Designing a minibinder for a Pseudonocardiaceae polyketide cyclase / dehydrase and lipid transport protein

Target sequence: MPMPVVPLNAAQANQLFKEFTTWMVHSVPADWEQLFLTFRAVGDYVELTGRVVTVLGTARPWTPPERAVDFFVDLRDSMAKPDEGAWTTVRYHLTHPGGYSAEYDWDGEPDWDHVPPAEFFRQEMERYPRTGEHAEWLRARG

Starting binder sequence: REVLEIRILLAPDMTAEVRQNENEAIITIDLGDGRLIEIRIDANAPIRVELSLIRPGDDRPRPKVVVRIEGDDPSARVRIREL

Modelled complex:
Amino acid sequence: MPMPVVPLNAAQANQLFKEFTTWMVHSVPADWEQLFLTFRAVGDYVELTGRVVTVLGTARPWTPPERAVDFFVDLRDSMAKPDEGAWTTVRYHLTHPGGYSAEYDWDGEPDWDHVPPAEFFRQEMERYPRTGEHAEWLRARG
Amino acid sequence: REVLEIRILLAPDMTAEVRQNENEAIITIDLGDGRLIEIRIDANAPIRVELSLIRPGDDRPRPKVVVRIEGDDPSARVRIREL
Repeated sequence: MPMPVVPLNAAQANQLFKEFTTWMVHSVPADWEQLFLTFRAVGDYVELTGRVVTVLGTARPWTPPERAVDFFVDLRDSMAKPDEGAWTTVRYHLTHPGGYSAEYDWDGEPDWDHVPPAEFFRQEMERYPRTGEHAEWLRARG
Repeated sequence: REVLEIRILLAPDMTAEVRQNENEAIITIDLGDGRLIEIRIDANAPIRVELSLIRPGDDRPRPKVVVRIEGDDPSARVRIREL
């Protein structure tokens, strides 16, 4: 799936999310009502944070499965655009029994738990060249 | 206000589960071979816990636990045992 000459269009991205969501609903805890995933990336550095809300209203942290990392990495690569780069944060929201949404941040620095090593910011600029002011945080870190 | 943070980075085959109330968190770590480690944290201020997978480069993702305790003079007691 990765390596398209042209970035994924909306229909293609939706199909990938449908397949991912179908798999994800079998991975969440049995009493789930909502799942929140936050994916942050720069270069090859990735952080994926999970939180589950149960049918009883209890919210708790939940470690996402490793396969979810692969999905978001591939999705990010497929959506990258010439001269605009790739989004560096996506927030995935899943609602029982399978409703989902995704919100992308193309411009801002991810809200890291701990700032990744500088090499990953340089890697990002090499892999996804960007122009304009949104690249300033990348250059400052790299 | 100040923030006391505890960060635990686990090996790829390990897992962590958390249960908590306001000032107590119990983190159970499966070492990947059935052995369990319990980390009990008691704090003088509310505890927030995050669970994530982190991949620094091409390595396999590793689970990470971040515990945050925010207050005027935050403190915590950490007890660790094998179950």

All structures and binding effects here are computed predictions that would need experiments to confirm.

Round 1. Q: Do V49A, L53M and R55K, all in the binder's strand 5, compromise binding? A: Yes, predicted binding is compromised. Binder A49 gives up valine's contact with target P61, though its backbone hydrogen bonds to target R51. M53 keeps leucine's contacts and adds target P64. K55 retains the backbone hydrogen bond to target V46 but no longer rests against it. Lost nonpolar contact may be the cost, but no single mutation can be blamed. The starting binder remains the working design.

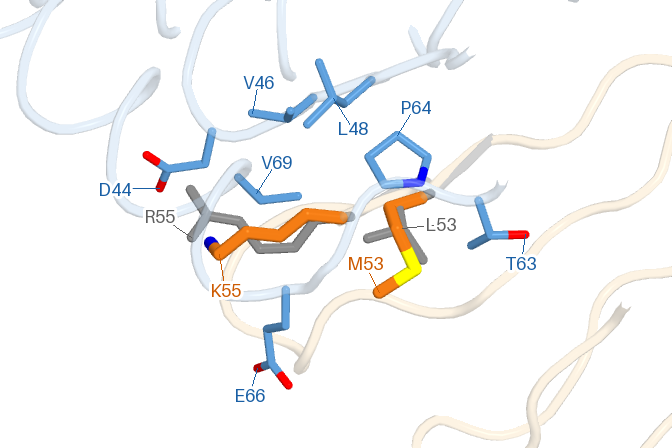
L53M and R55K near target V46, L48, T63, P64, E66 and V69, with old side chains in gray, new ones in orange and target residues in blue. Only one of the repeated predictions is pictured each time, with dashes for its possible hydrogen bonds; the text goes by what most predictions agree on, which may be fewer bonds.

Round 2. Q: What is the call on I54V in strand 5: keep, cut or indifferent? A: Keep; predicted binding improves. Isoleucine lies against target Y45, while valine touches both Y45 and E47. Elsewhere, binder R7 settles against target H114. Valine has the same strand-friendly branching with one carbon fewer, which may let the chains fit together more closely. I54V enters the working design.

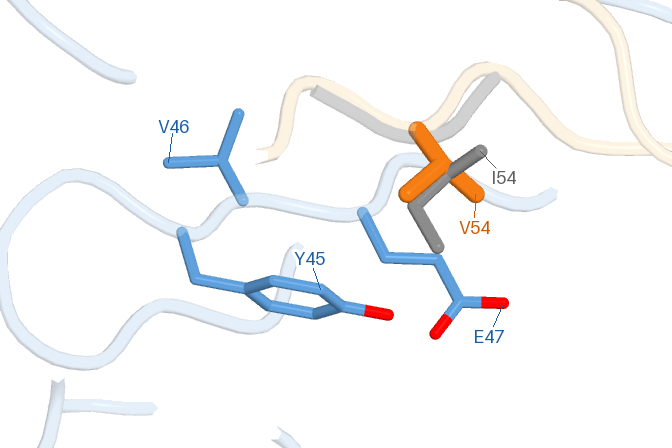
I54V beside target Y45, V46 and E47.

Round 3. Q: Do R7Y in strand 1, V18L in strand 2 and V49E in strand 5 strengthen the binder's hold? A: No, predicted binding stays roughly where it was. Y7 and L18 preserve the contacts with target H114 and P61, respectively. E49 keeps its backbone bond to target R51 but loses P61. Nearby, new polar links to target D113 and H114 may offset the packing lost along the binder's strand 5. None of the mutations is kept.

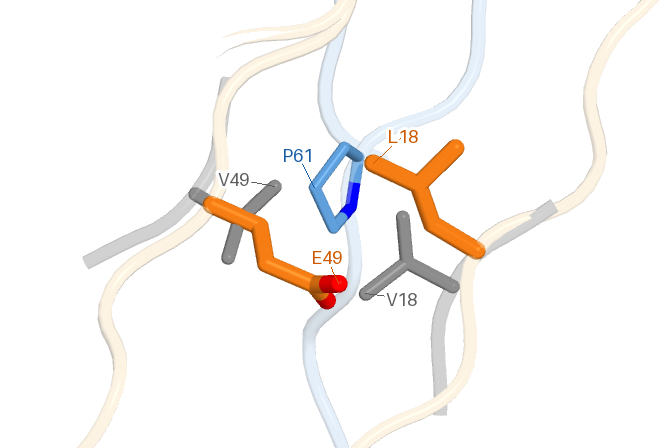
V49E and V18L near target P61.

Round 4. Q: Do R7N in strand 1, S52R in strand 5 and P61I in a binder loop compromise binding? A: Yes, predicted binding is badly compromised. N7 only grazes target H114, where arginine made firm contact, and I61 meets target E66 and V69 as proline did. R52 forms salt bridges with target E47 and D113 but sits near the like-charged target R40. Its neighbor, binder L51, loses its backbone bond to target G50 and its contacts with W62 and T63. The long arginine may be disrupting the strand pairing, though it is not tested alone. The set is dropped.

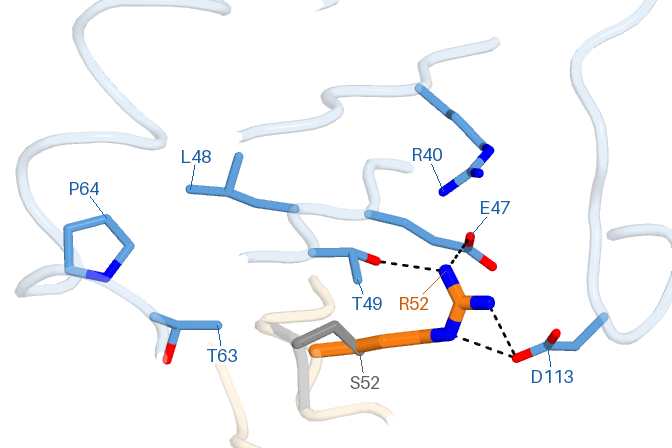
S52R among target R40, E47, T49 and D113.

Round 5. Q: Keep, cut or indifferent on R55F in strand 5? A: Cut; predicted binding worsens sharply. Like arginine, phenylalanine lies against target V46 and bonds to it through the backbone, but binder P56 next door loses target Y45. A rigid, nonpolar ring may fit poorly here, although the small change in contacts does not fully explain so large a drop.

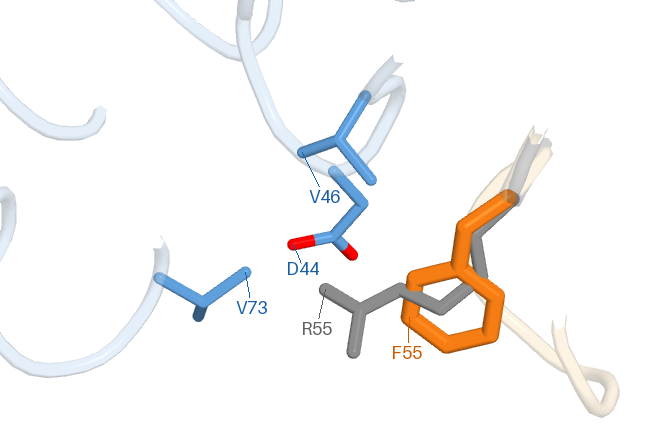
R55F near target D44, V46 and V73.

Round 6. Q: Does P56A, at the end of strand 5, strengthen the binder's hold? A: Yes, it is predicted to strengthen binding. Proline rests on target Y45, whereas alanine reaches target F120. Binder E50 and S52 gain contact with target T49, while binder R55 stops leaning on target V46. Removing proline's ring frees the backbone, which plausibly lets the strand sit better along the target. P56A joins the working design.

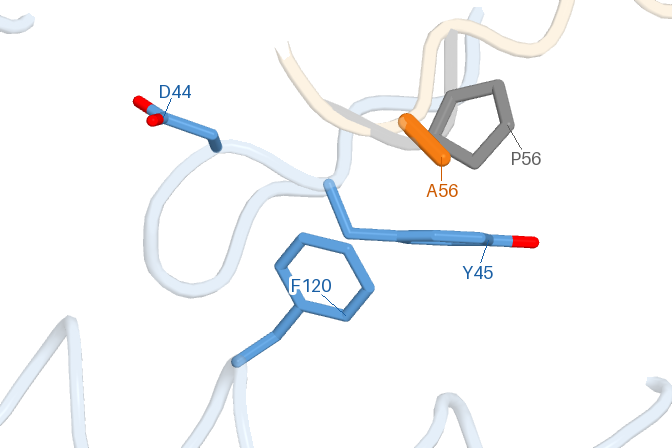
P56A beside target D44, Y45 and F120.

Round 7. Q: Does E50K in strand 5 compromise binding? A: No, predicted binding is intact and about the same. Both side chains lie against target T49. Lysine adds a salt bridge to target D113 but also approaches the positive target R40, so attraction and repulsion may cancel. The working design keeps E50.

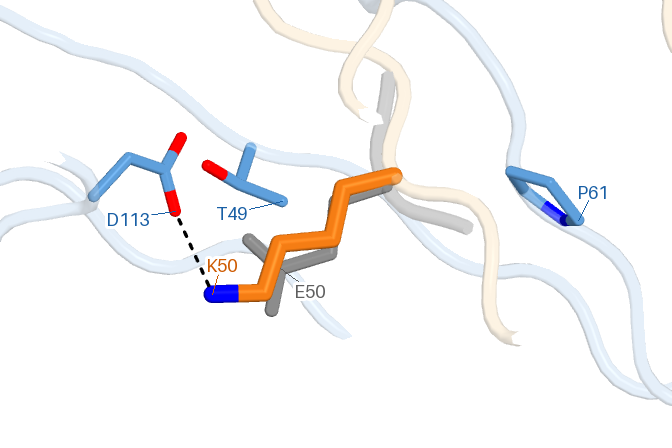
E50K near target T49, P61 and D113.

Round 8. Q: How should A16P in strand 2 be called: keep, cut or indifferent? A: Indifferent; predicted binding is flat. Alanine and proline alike only brush target T63, so this position probably has little say in the interface. The mutation is not carried forward.

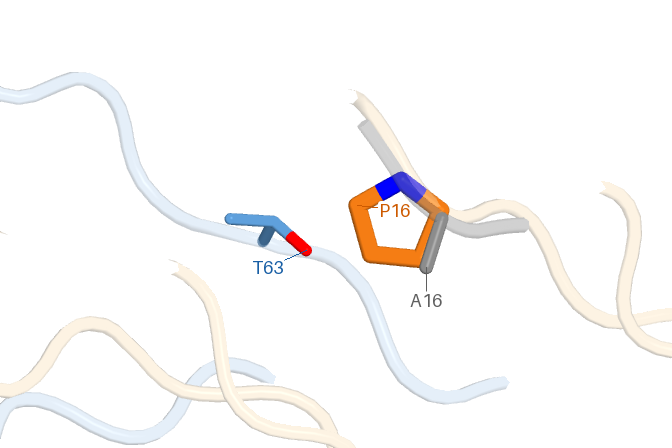
A16P near target T63.

Round 9. Q: Do V49N, L53V and V54A, all in strand 5, strengthen the binder's hold? A: No, predicted binding gets much weaker. N49 hardly reaches target P61, which valine covered. V53 keeps the backbone bond to target L48 and the contact with V69 but loses T63 and E66. A54 retains target E47 and loses Y45. Shorter or more polar side chains seem to strip away packing along the strand, with each one's share unknown. The working design is unchanged.

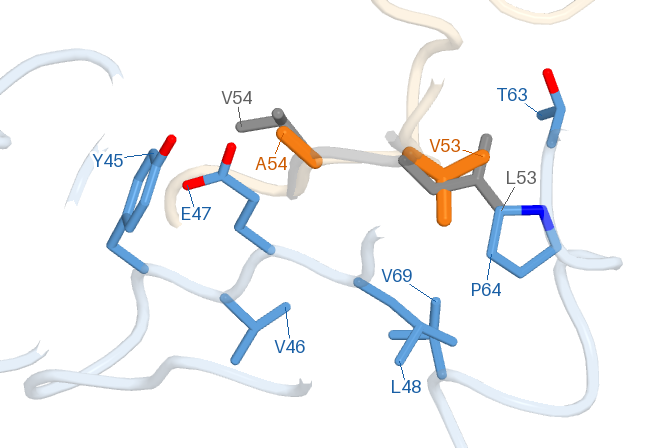
L53V and V54A with target Y45, E47, L48, T63 and V69.

Round 10. Q: Do V49I, L53R and A56T, again in strand 5, compromise binding? A: Yes, predicted binding is severely compromised. The original residues touch target P61, the T63/E66/V69 patch and F120, respectively, but the variant has no reliable modelled placement, so its contacts cannot be read. Putting a charged arginine where leucine nestles is a plausible cause, though the other mutations may contribute. All are discarded.

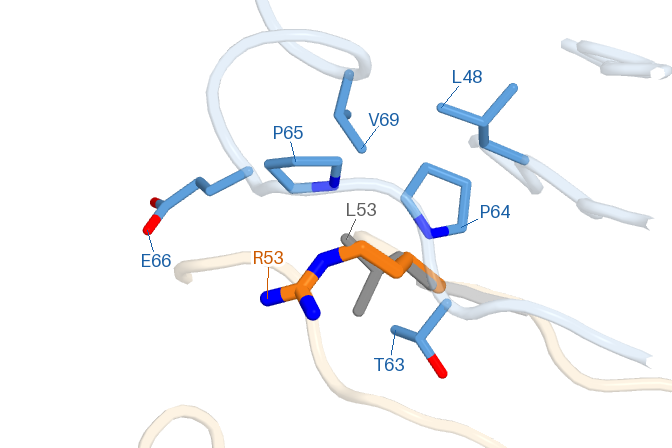
L53R near target L48, T63, E66 and V69.

Round 11. Q: Keep, cut or indifferent on V18T in strand 2, G57P in the loop after strand 5 and R68H in strand 6? A: Cut; predicted binding worsens. T18 loses most of valine's contact with target P61, and H68 loses arginine's faint touch on target W112 and D113. P57 rests against target D44 and F120, but glycine's backbone hydrogen bond to D44 disappears. Proline has no amide hydrogen to donate and stiffens the backbone, making it a reasonable but unproven suspect.

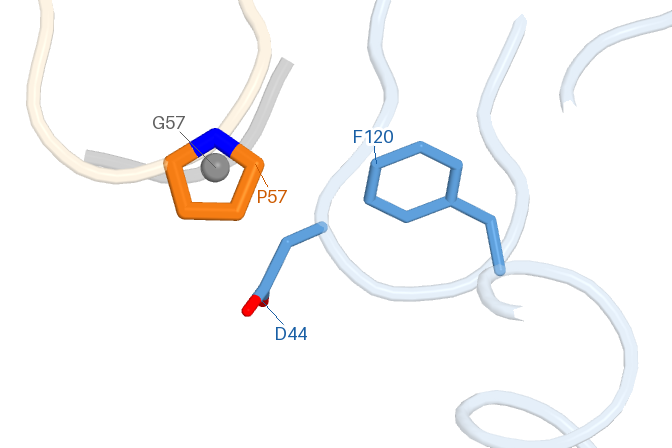
G57P beside target D44 and F120.

Round 12. Q: Does K64R in strand 6 strengthen the binder's hold? A: No, predicted binding hardly moves. Arginine preserves lysine's salt bridges with target E47 and D113 and adds a hydrogen bond to target Y45, while binder V54 loses contact with E47. Either positive side chain appears to suit this acidic spot. The working design keeps K64.

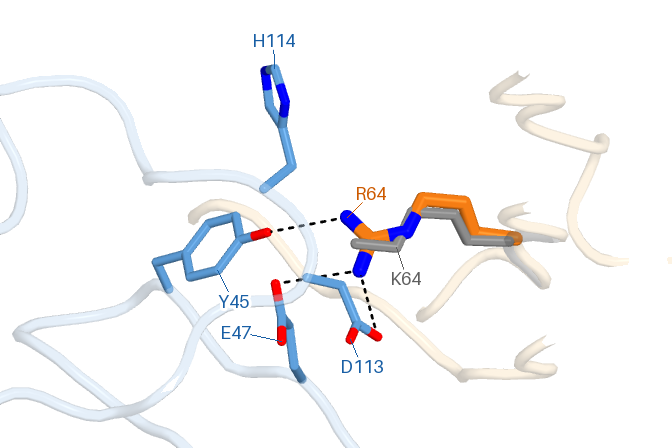
K64R with target Y45, E47, D113 and H114.

Round 13. Q: Do R7D in strand 1, E50S in strand 5 and R68A in strand 6 compromise binding? A: No, predicted binding is essentially unchanged. D7 hydrogen bonds to target H114 where arginine leaned on it. S50 only skims target T49, and A68 drops an already marginal contact with target W112 and D113. These positions appear tolerant, but the set is not adopted.

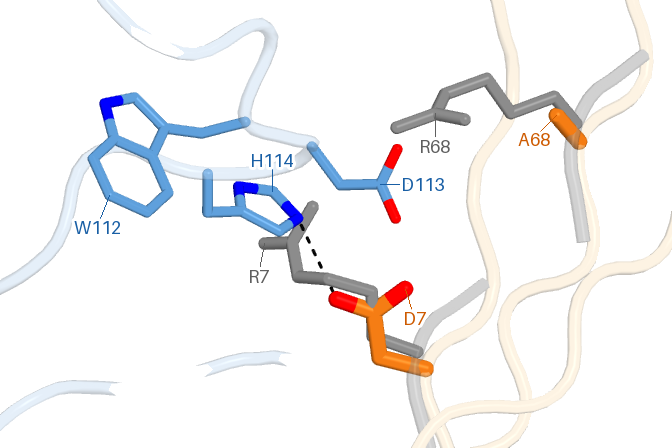
R7D and R68A near target W112, D113 and H114.

Round 14. Q: What is the call on D42E in strand 4: keep, cut or indifferent? A: Indifferent; predicted binding is flat. Neither residue makes lasting contact with the target, and the charge is conserved, so little effect would be expected. The working design keeps D42.

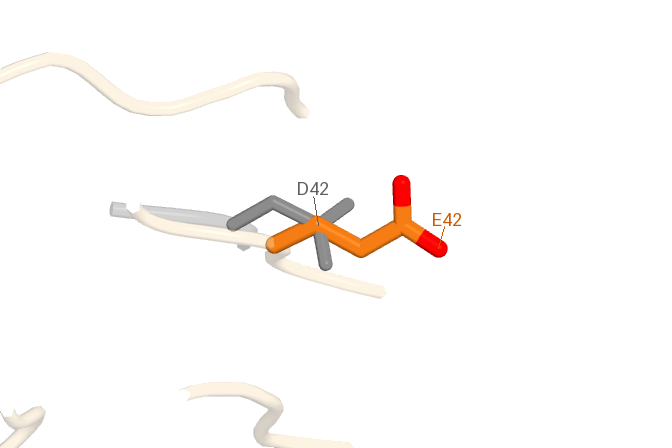
D42E, with no target residue close enough to be drawn.

Round 15. Q: Do T15S in strand 2, R60D in the loop after strand 5 and K64R in strand 6 strengthen the binder's hold? A: No, predicted binding stays about level. Binder position 15 remains out of contact, and R64 behaves as in round 12. D60 replaces a salt bridge to target E66 with a like-charge approach. Since K64R alone is neutral, that bridge probably contributes little. Nothing is carried forward.

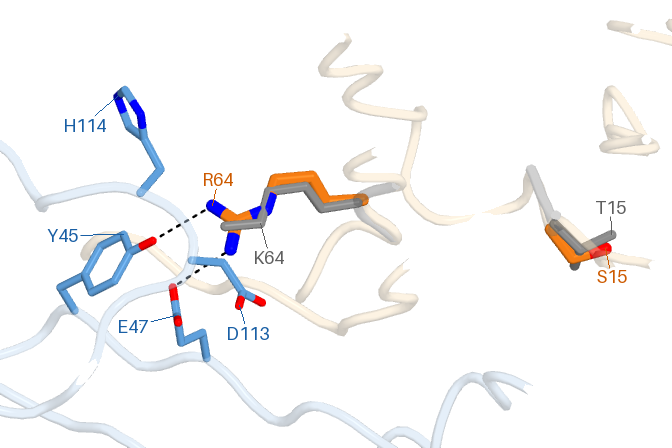
K64R and T15S, with target Y45, E47, D113 and H114.

Round 16. Q: Does R55M in strand 5 compromise binding? A: Yes, predicted binding is heavily compromised. In the working design, arginine bonds to the backbone of target V46 and forms a salt bridge with target D70. With methionine, no dependable bound arrangement emerges. As with phenylalanine, a large nonpolar side chain may be ill suited here, but there are no new contacts to show why.

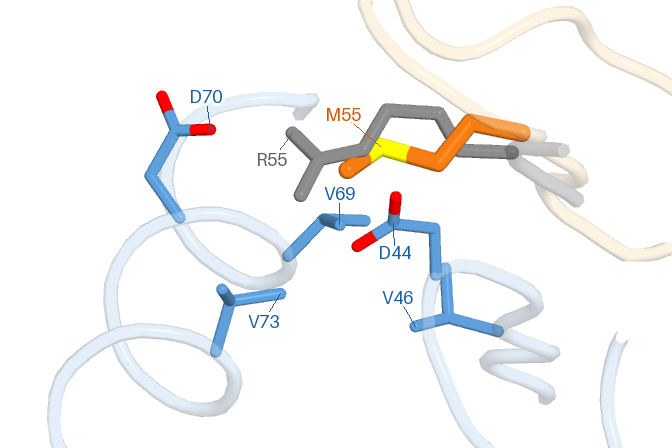
R55M near target V46, V69, D70 and V73.

Round 17. Q: Keep, cut or indifferent on E50Y and R55A in strand 5, with V66T in strand 6? A: Indifferent; predicted binding is flat. Y50 still lies against target T49, and T66 adds a hydrogen bond to valine's contact with target D113. A55 keeps the backbone bond to target V46 but loses the D70 salt bridge. That bridge therefore seems dispensable, or the other mutations compensate; its loss alone may not explain round 16. The working design stays as it is.

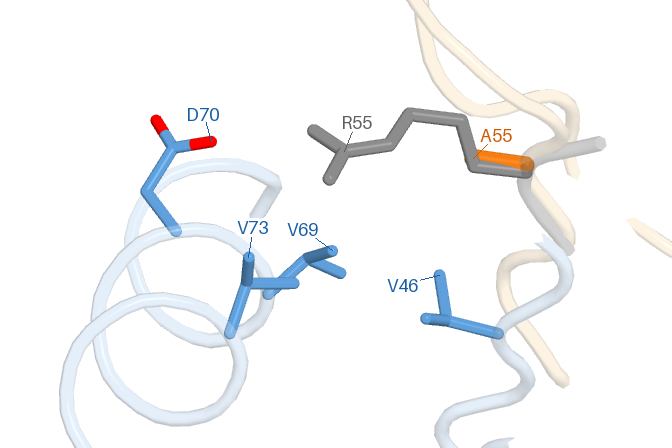
R55A near target V46, V69, D70 and V73.

Round 18. Q: Do E5M in strand 1, R48D in strand 5 and P61L in the loop after it strengthen the binder's hold? A: Yes, they are predicted to strengthen binding. M5 stays at the fringe of target D113 but removes a negative charge near it. D48 forms a salt bridge with target R51, where arginine had no stable partner. L61 extends proline's contact with target E66 to V69. Better charge matching and nonpolar coverage could both help, though no mutation is isolated. All enter the working design.

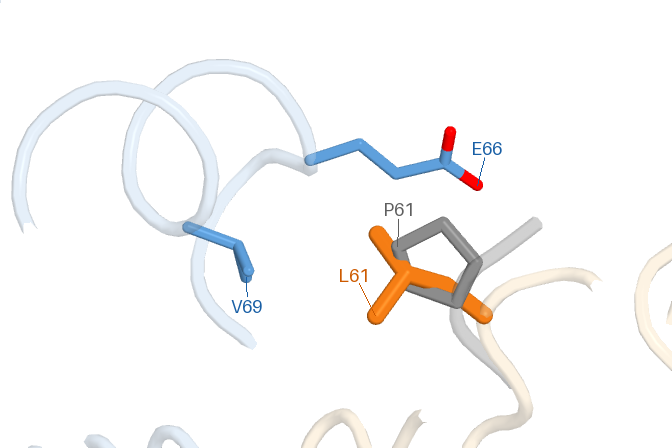
P61L beside target E66 and V69.

The best design overall carries E5M, R48D, I54V, P56A and P61L. It is predicted to bind far better than the starting binder, with a confidently modelled interface.

Final binder sequence: REVLMIRILLAPDMTAEVRQNENEAIITIDLGDGRLIEIRIDANAPIDVELSLVRAGDDRLRPKVVVRIEGDDPSARVRIREL

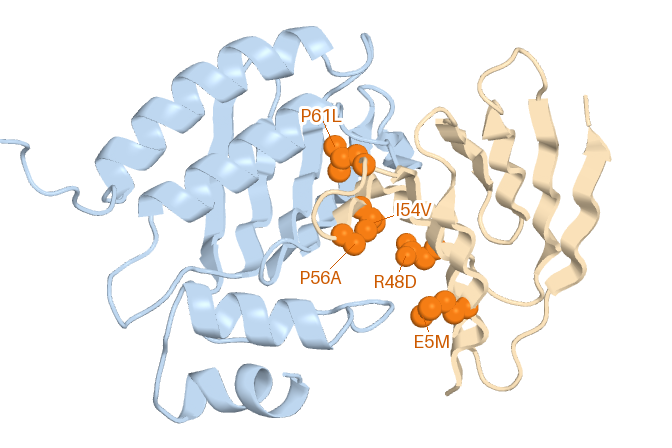
The final complex, with the target in pale blue, the binder in pale orange and side chains that differ from the start as orange spheres.

What does this target want from a binder? Above all, the predictions favor a strand paired with the target's own, with backbone hydrogen bonds running from binder V49, L51, L53, R55 and G57 to target R51, G50, L48, V46 and D44, respectively.

Along that strand, they favor leucine at binder positions 51 and 53, covering target P61, W62, T63, E66 and V69. They also favor compact side chains: valine at 54 against target Y45 and E47, and alanine at 56 by target Y45 and F120. Serine at 52 and glycine at 57 are worth retaining, though their replacements are tested only in combinations.

Around the strand, the predictions favor lysine or arginine at binder position 64, facing target E47 and D113. Aspartate at 48 opposite target R51, leucine at 61 and methionine at 5 are favored as a group. Binder positions 15, 16, 42, 50 and 60 appear forgiving.

The clearest thing to avoid is a large nonpolar residue at binder position 55, where arginine serves and alanine is tolerated in combination. Less certainly, the predictions argue against arginine at 52, replacing leucine at 53, and proline at 57. Extra salt bridges alone bring no assured gain in predicted binding; preserving the paired backbone and its close packing appears to matter more.